Researcher: The site on this DUF1722 domain-containing protein from Eubacteriales is a helical surface where leucine, isoleucine and valine lie among lysines and acids. A binder has to cover the greasy parts while finding partners for the polar groups beside them. Ours is an 82-residue minibinder.

The target sequence is: YENYVETLFQLLNKNRNTKKNIQTILDIYNKYEKYLSLKEKEVFVDNIVKYSKDKIPLSTVLNNVKIYAARFEDEKILSQTIFNPYP

The starting binder is: DDLDLELFIVEPEGEGSPIRALALETDDGKYKFLMIMPDGKTLLFKADLPKDEDVEEFAKRAIKEYFKEKGLDLDIKVRRLN

Co-folded model of the target and the binder:
């Protein structure tokens, strides 16, 4: 029951989930932006826009940010629910 | 499809490289802005839009003030990317 309710809620609030995911991803990006090249920053922005328009999956954007966190061995960031939606 | 995410280019006169700016309306009615400046510096901040400005007008004014603080009084053009 709980899984069915959660799935239905996510389907009904897809736009809200996308918006919240982008907000979280921007906050994570902000932590690492000073270490990124100009081209890496531009790719990140383009991917956010593409994700917002359903042109690429969330996993593509998450992998982009996850690579930054892995580079700096930030276990607190890597353990966040957005990277691990299924505990 | 009604996600309030705006991507636009800001072209200060005489700077050469355009600035990529992204604006996202958050759940509290404010906007989160990300701007990639020509020198590679990123500005990330959250702001309320004044009632008489839309997101493009606000971004234009913010960038103009940024360059004005550096001693440059530039004309700014803004256009949306689809």
């Amino acid at each position: 029951y709980e899984n069915y309710v959660e799935t239905l809620f996510q389907l009904l609030n897809k736009n809200r989930n996308t918006k919240k995911n982008i907000q979280t991803i921007l906050d994570i990006y902000n932590k690492y932006e000073k270490y990124l090249s100009l081209k890496e920053k531009e790719v990140f922005v383009d991917n956010i826009v593409k994700y917002s328009k359903d042109k690429i999956p969330l996993s593509t954007v998450l992998n982009n940010v996850k690579i930054y966190a892995a580079r700096f061995e930030d276990e607190k960031i890597l353990s966040q629910t957005i990277f691990n939606p299924y505990p | 499809d009604d996600l309030d995410l705006e991507l636009f280019i800001v072209e200060p006169e005489g700077e050469g490289s355009p600035i990529r700016a992204l604006a996202l309306e958050t759940d509290d009615g404010k906007y989160k802005f990300l701007m990639i400046m020509p020198d590679g510096k990123t500005l990330l901040f959250k702001a309320d839009l004044p009632k008489d400005e839309d997101v493009e007008e606000f971004a234009k004014r913010a960038i103009k003030e940024y360059f004005k603080e550096k001693g440059l009084d530039l004309d700014i053009k803004v256009r949306r990317l689809n």

Modeller: Every structure and binding effect here is computed rather than measured. The binder lays its strands across the target's helices, with hydrophobic side chains against target I22, L26, V45, I48 and V49, and polar links to target K19, D27, Y29, E33, K41 and D46. Each step is compared with the template, meaning the best design so far.

Researcher: How would you classify the effect of I36R on binding?

Modeller: Decreased, by prediction. Binder I36, on the third strand, rests against target K41 and V45, and with arginine there is no reliable pose. A positive charge probably fits poorly between a valine and a lysine.

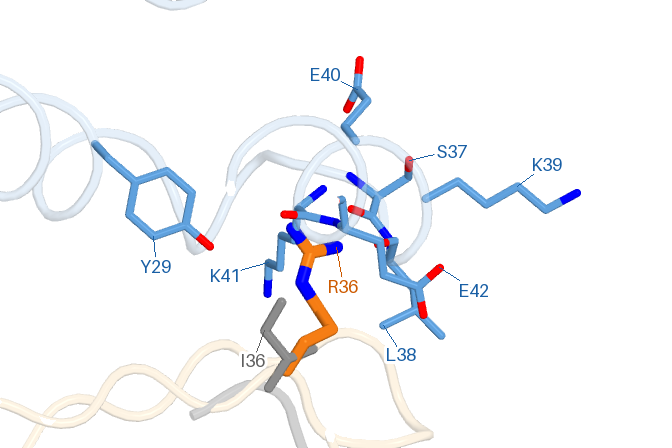
I36R, laid onto the earlier pose near target Y29, L38, K41 and E42, with the old side chain gray, the new one orange and the target blue. Each close-up shows one of several predicted models, with close polar atoms joined by dashes; some don't hold up in repeat predictions, and the text doesn't count them.

Researcher: Does the binder do better with G40Q?

Modeller: No, it is predicted to do worse. Binder G40, on the fourth strand, makes a backbone hydrogen bond to target K41, whereas the glutamine variant cannot be placed with confidence. Glycine permits backbone angles and close approaches that other residues resist, which this bond may require.

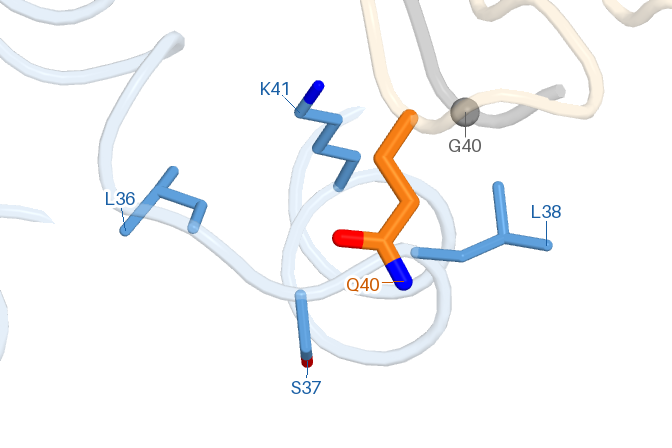
G40Q beside target L36, S37, L38 and K41.

Researcher: Is it a worse binder after D27S?

Modeller: Yes, predicted binding is worse. The binder's D27 sits in a loop and forms a salt bridge with target K19. Serine is shorter and neutral, and the docking becomes uncertain, suggesting that the charge pair helps position the binder.

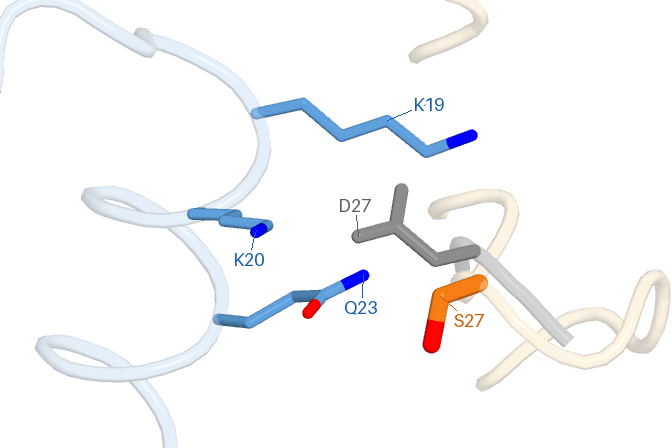
D27S with target K19, K20 and Q23.

Researcher: Which way would T42I move binding?

Modeller: Downward, in the prediction. Binder T42, on the fourth strand, hydrogen-bonds to target Y29, E33 and K41 while nestling against the first two. With isoleucine, no dependable pose emerges. It keeps threonine's branching but is larger and lacks the hydroxyl, so it may leave these polar neighbours unsatisfied.

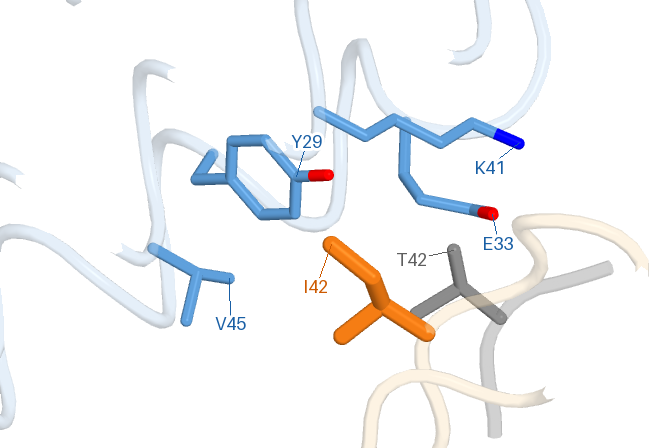
T42I among target Y29, E33, K41 and V45.

Researcher: How would you classify L7Y?

Modeller: Predicted binding increases. On the binder's first strand, L7 touches target V49. Tyrosine keeps that contact, extends to target V45 and hydrogen-bonds to target D46, while binder L24 gains contact with target K19. A ring with a polar tip seems well suited to valines bordered by an acid. L7Y enters the template.

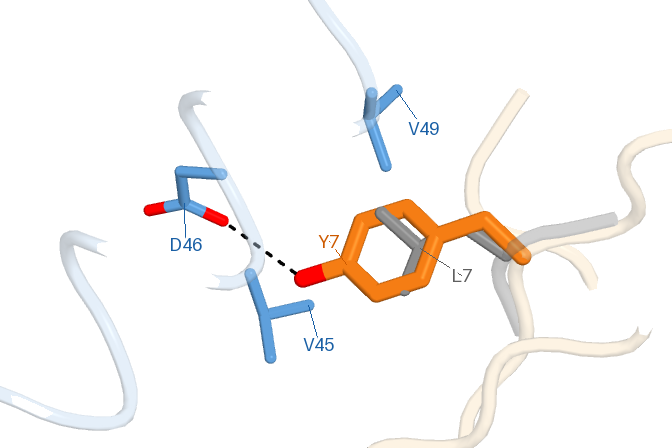
L7Y against target V45, D46 and V49.

Researcher: Does L22M improve binding?

Modeller: No, the model has it worse. Binder L22, on the second strand, lies against target V45 and I48. Methionine keeps I48 but trades V45 for target L26. Nearby, binder L5 shifts from target V49 to I22, and binder I36 picks up target E42. Leucine's compact branch may fill this spot better than a flexible chain.

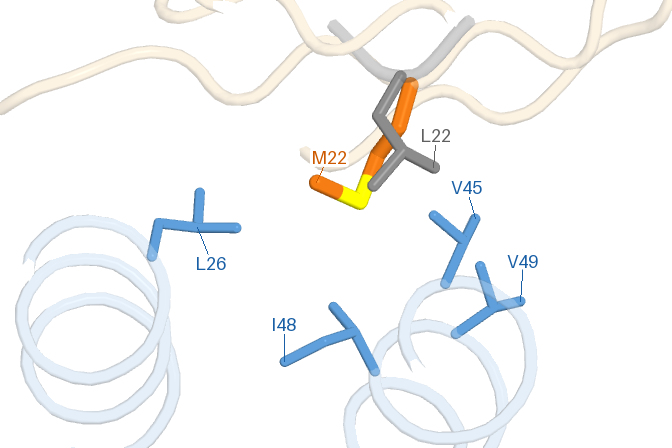
L22M with target L26, V45, I48 and V49.

Researcher: Is the binder worse after L3I?

Modeller: No, it is expected to bind better. In the template, binder L3, in the opening loop, touches target N15, T18 and S52. Isoleucine gives up N15, keeps the others and adds target K19 and I22. Moving the branch apparently turns the side chain toward more hydrophobic surface. L3I is carried forward.

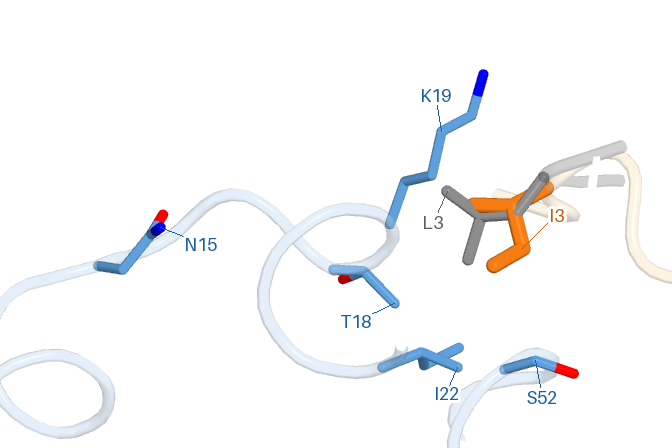
L3I near target N15, T18, K19, I22 and S52.

Researcher: In what direction would T42Q take binding?

Modeller: Downward, as modelled. Glutamine still sits against target Y29 and E33 and bonds to Y29, but exchanges threonine's hydrogen bond with E33 for one with target N30. Binder D4 gains a salt bridge to target K19 and binder R20 reaches target V45, yet binder L5 leaves target V49 and S52. Polarity alone seems insufficient here, and length may matter too.

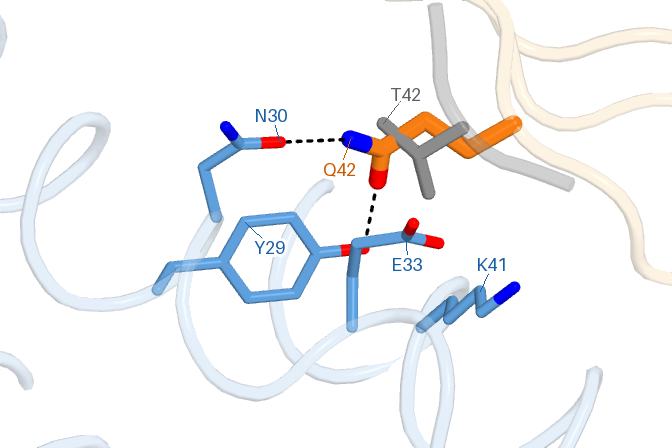
T42Q with target Y29, N30, E33 and K41.

Researcher: What is the effect of L44K?

Modeller: A large predicted decrease. Binder L44, on the fourth strand, leans on target L26 and N30, while lysine only grazes target N30 and E33. Binder Y7 also loses its bond to target D46, and binder L22 and L24 lose target I48 and K19, respectively. The long, charged chain seems to find no firm partner and to unsettle the wider interface.

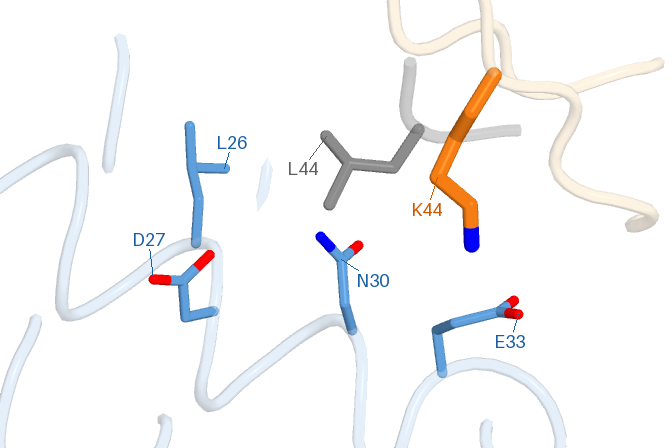
L44K near target L26, D27, N30 and E33.

Researcher: Does it bind better with L44I?

Modeller: No, the prediction is worse. Isoleucine keeps target N30 but touches target Y29 in place of L26. It is as hydrophobic as leucine, so the difference is probably shape: branching next to the backbone may suit this position poorly.

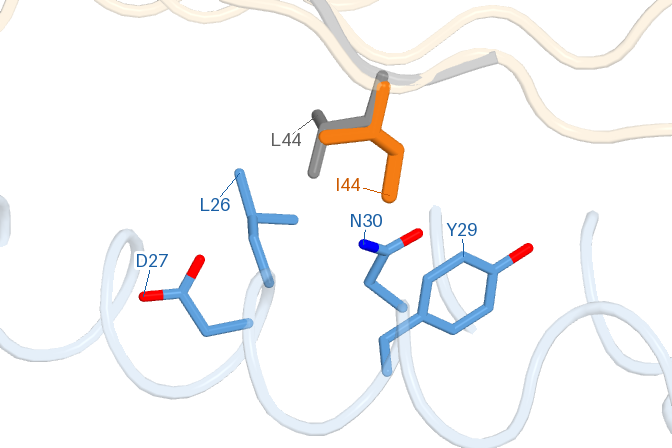
L44I near target L26, D27, Y29 and N30.

Researcher: Is binding worse after T42K?

Modeller: Yes, much worse by prediction. Threonine's close fit and hydrogen bonds with target Y29 and E33 give way to a complex with no trustworthy pose. Lysine might seem a natural partner for E33, but it is probably too long, and it brings a positive charge near target K41.

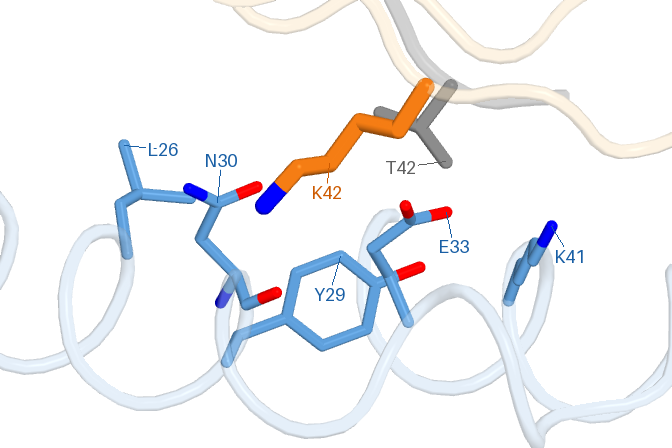
T42K among target Y29, N30, E33 and K41.

Researcher: Where would D4G/E25D move binding?

Modeller: Upward, the model predicts. Binder D4, in the opening loop, has no lasting target contact, and glycine just brushes target K19. On the second strand, binder D25 preserves the backbone bond that E25 makes to K19. That lysine also gains a backbone bond from binder I3 and packing from binder D27. The loops may settle more closely around it, though neither change can be credited alone. Both join the template.

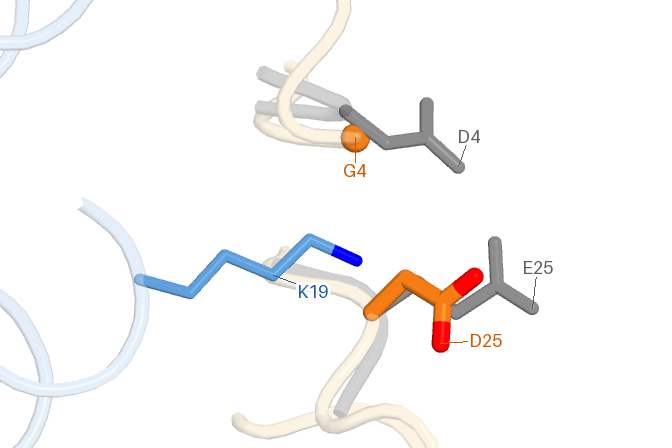
D4G/E25D around target K19.

Researcher: How would you classify K32R?

Modeller: As a decrease in predicted binding. Binder K32, on the third strand, forms a salt bridge with the target's D27. Arginine keeps it, bonds to the backbone of target Q23 and touches target L26, while binder L44 loses L26. The contacts do not clearly explain the decline, and they show that added interactions need not help.

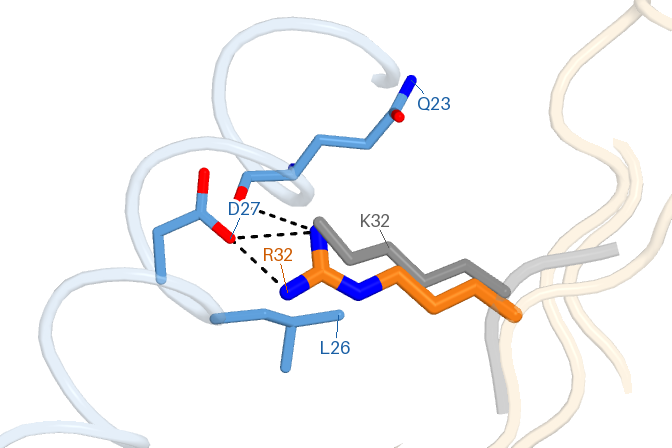
K32R with target Q23, L26 and D27.

Researcher: Does L34M/T42Q give a better binder?

Modeller: No, a worse one in the model. On the third strand, binder M34 keeps leucine's contact with target Y29 and adds target L26. Binder Q42 again bonds to target N30 instead of E33. Binder R20 gains target V45, but binder I3 lets go of target K19 and binder L22 of target I48. T42Q is unfavorable by itself in an earlier template, so methionine's own effect remains unclear.

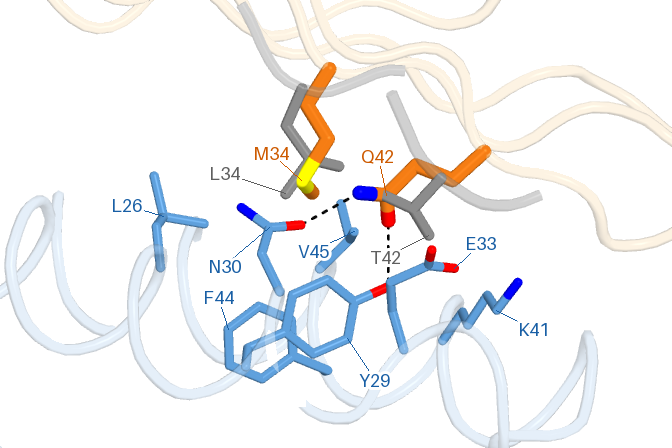
L34M/T42Q with target L26, Y29, N30 and E33.

Researcher: Is the binder worse after I3Q/T42N?

Modeller: Yes, it is computed to bind worse. Binder Q3 touches only target T18, losing isoleucine's contacts with target K19 and S52. Binder N42 still bonds to target Y29 and lies against E33, but no longer bonds to that acid. Binder D27 stops packing against K19, and binder L44 leaves target L26. Both sites lose interactions, so either change could be responsible.

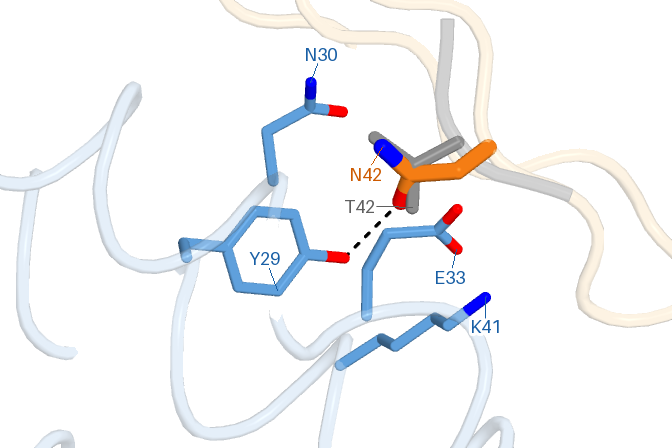
T42N with target Y29, N30, E33 and K41.

Researcher: Which way does L44N/K77T move binding?

Modeller: Upward, by prediction. Binder N44 replaces leucine's packing on target L26 and N30 with a hydrogen bond to N30. Binder position 77, on the fifth strand, has no steady target contact either way. Binder T42 regains its bond to target K41, although binder I3, L24 and T26 lose packing on target K19, I22 and Q23, respectively. A short, neutral amide may suit N30 better than lysine or isoleucine does, but K77T could contribute too. The template takes both.

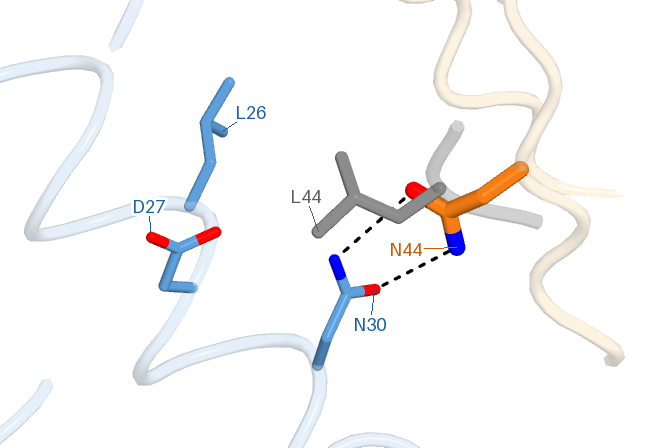
L44N with target L26, D27 and N30.

Researcher: How would you classify K32R/T42Q?

Modeller: Predicted binding decreases, as it does with each change separately. Binder R32 keeps the bridge to the target's D27 and adds target L26. Binder Q42 bonds to target Y29 and N30, giving up bonds to E33 and K41. Binder N44 loses its own bond to N30, perhaps through competition with the glutamine. Elsewhere, binder R20 and L24 gain packing while binder L22 and D27 lose some.

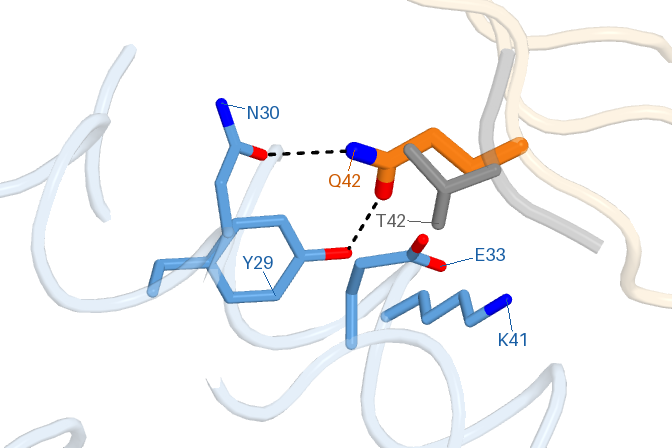
T42Q beside target Y29, N30, E33 and K41.

Researcher: Does the binder do better with K68R?

Modeller: No, it is predicted to do far worse. Position 68 is on the binder's helix, where neither lysine nor arginine makes steady contact with the target. The only interface difference is an added backbone bond from binder T42 to target E33, so the contacts leave this drop unexplained.

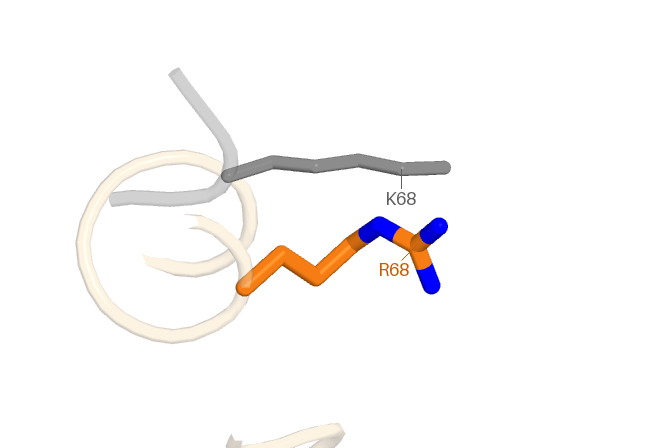
K68R, with the old binder laid onto the new pose and no target residue close enough to draw.

Researcher: Which design is best overall?

Modeller: The template carrying L3I/D4G/L7Y/E25D/L44N/K77T. It is predicted to bind far better than the start, and its interface is modelled with confidence.

Its sequence is: DDIGLEYFIVEPEGEGSPIRALALDTDDGKYKFLMIMPDGKTLNFKADLPKDEDVEEFAKRAIKEYFKEKGLDLDITVRRLN

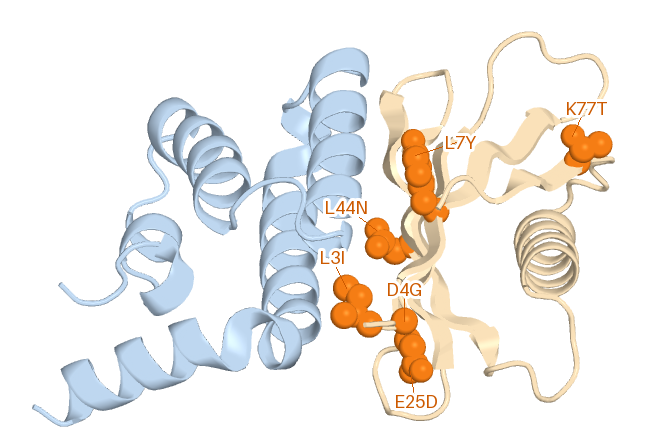
The whole final complex, with the target pale blue, the binder pale orange and the side chains that differ from the start as orange spheres.

Researcher: So what does this target want from a binder?

Modeller: The predictions favor branched hydrophobic side chains at binder positions 3, 22 and 36: isoleucine against target T18 and S52, leucine against V45 and I48, and isoleucine against K41 and V45. At binder position 7 they favor tyrosine, which covers the target's valines and bonds to its D46.

Around that packing, they favor closely fitted polar groups. Binder D27 and the backbone of binder D25 hold target K19, binder K32 pairs with the target's D27, and binder G40 offers its backbone to target K41. Binder T42 bonds to target Y29, E33 and K41, and outperforms every replacement tried. Asparagine at binder position 44 appears to suit target N30, though it is tested only alongside K77T, just as D4G and E25D are tested only together.

The predictions argue against long, positively charged side chains at binder positions 36, 42 and 44, against glutamine at 40, and against removing the acid at 27. Even mild swaps such as L22M, L44I, K32R and the remote K68R lower predicted binding, so chemical similarity is no guarantee of a good fit.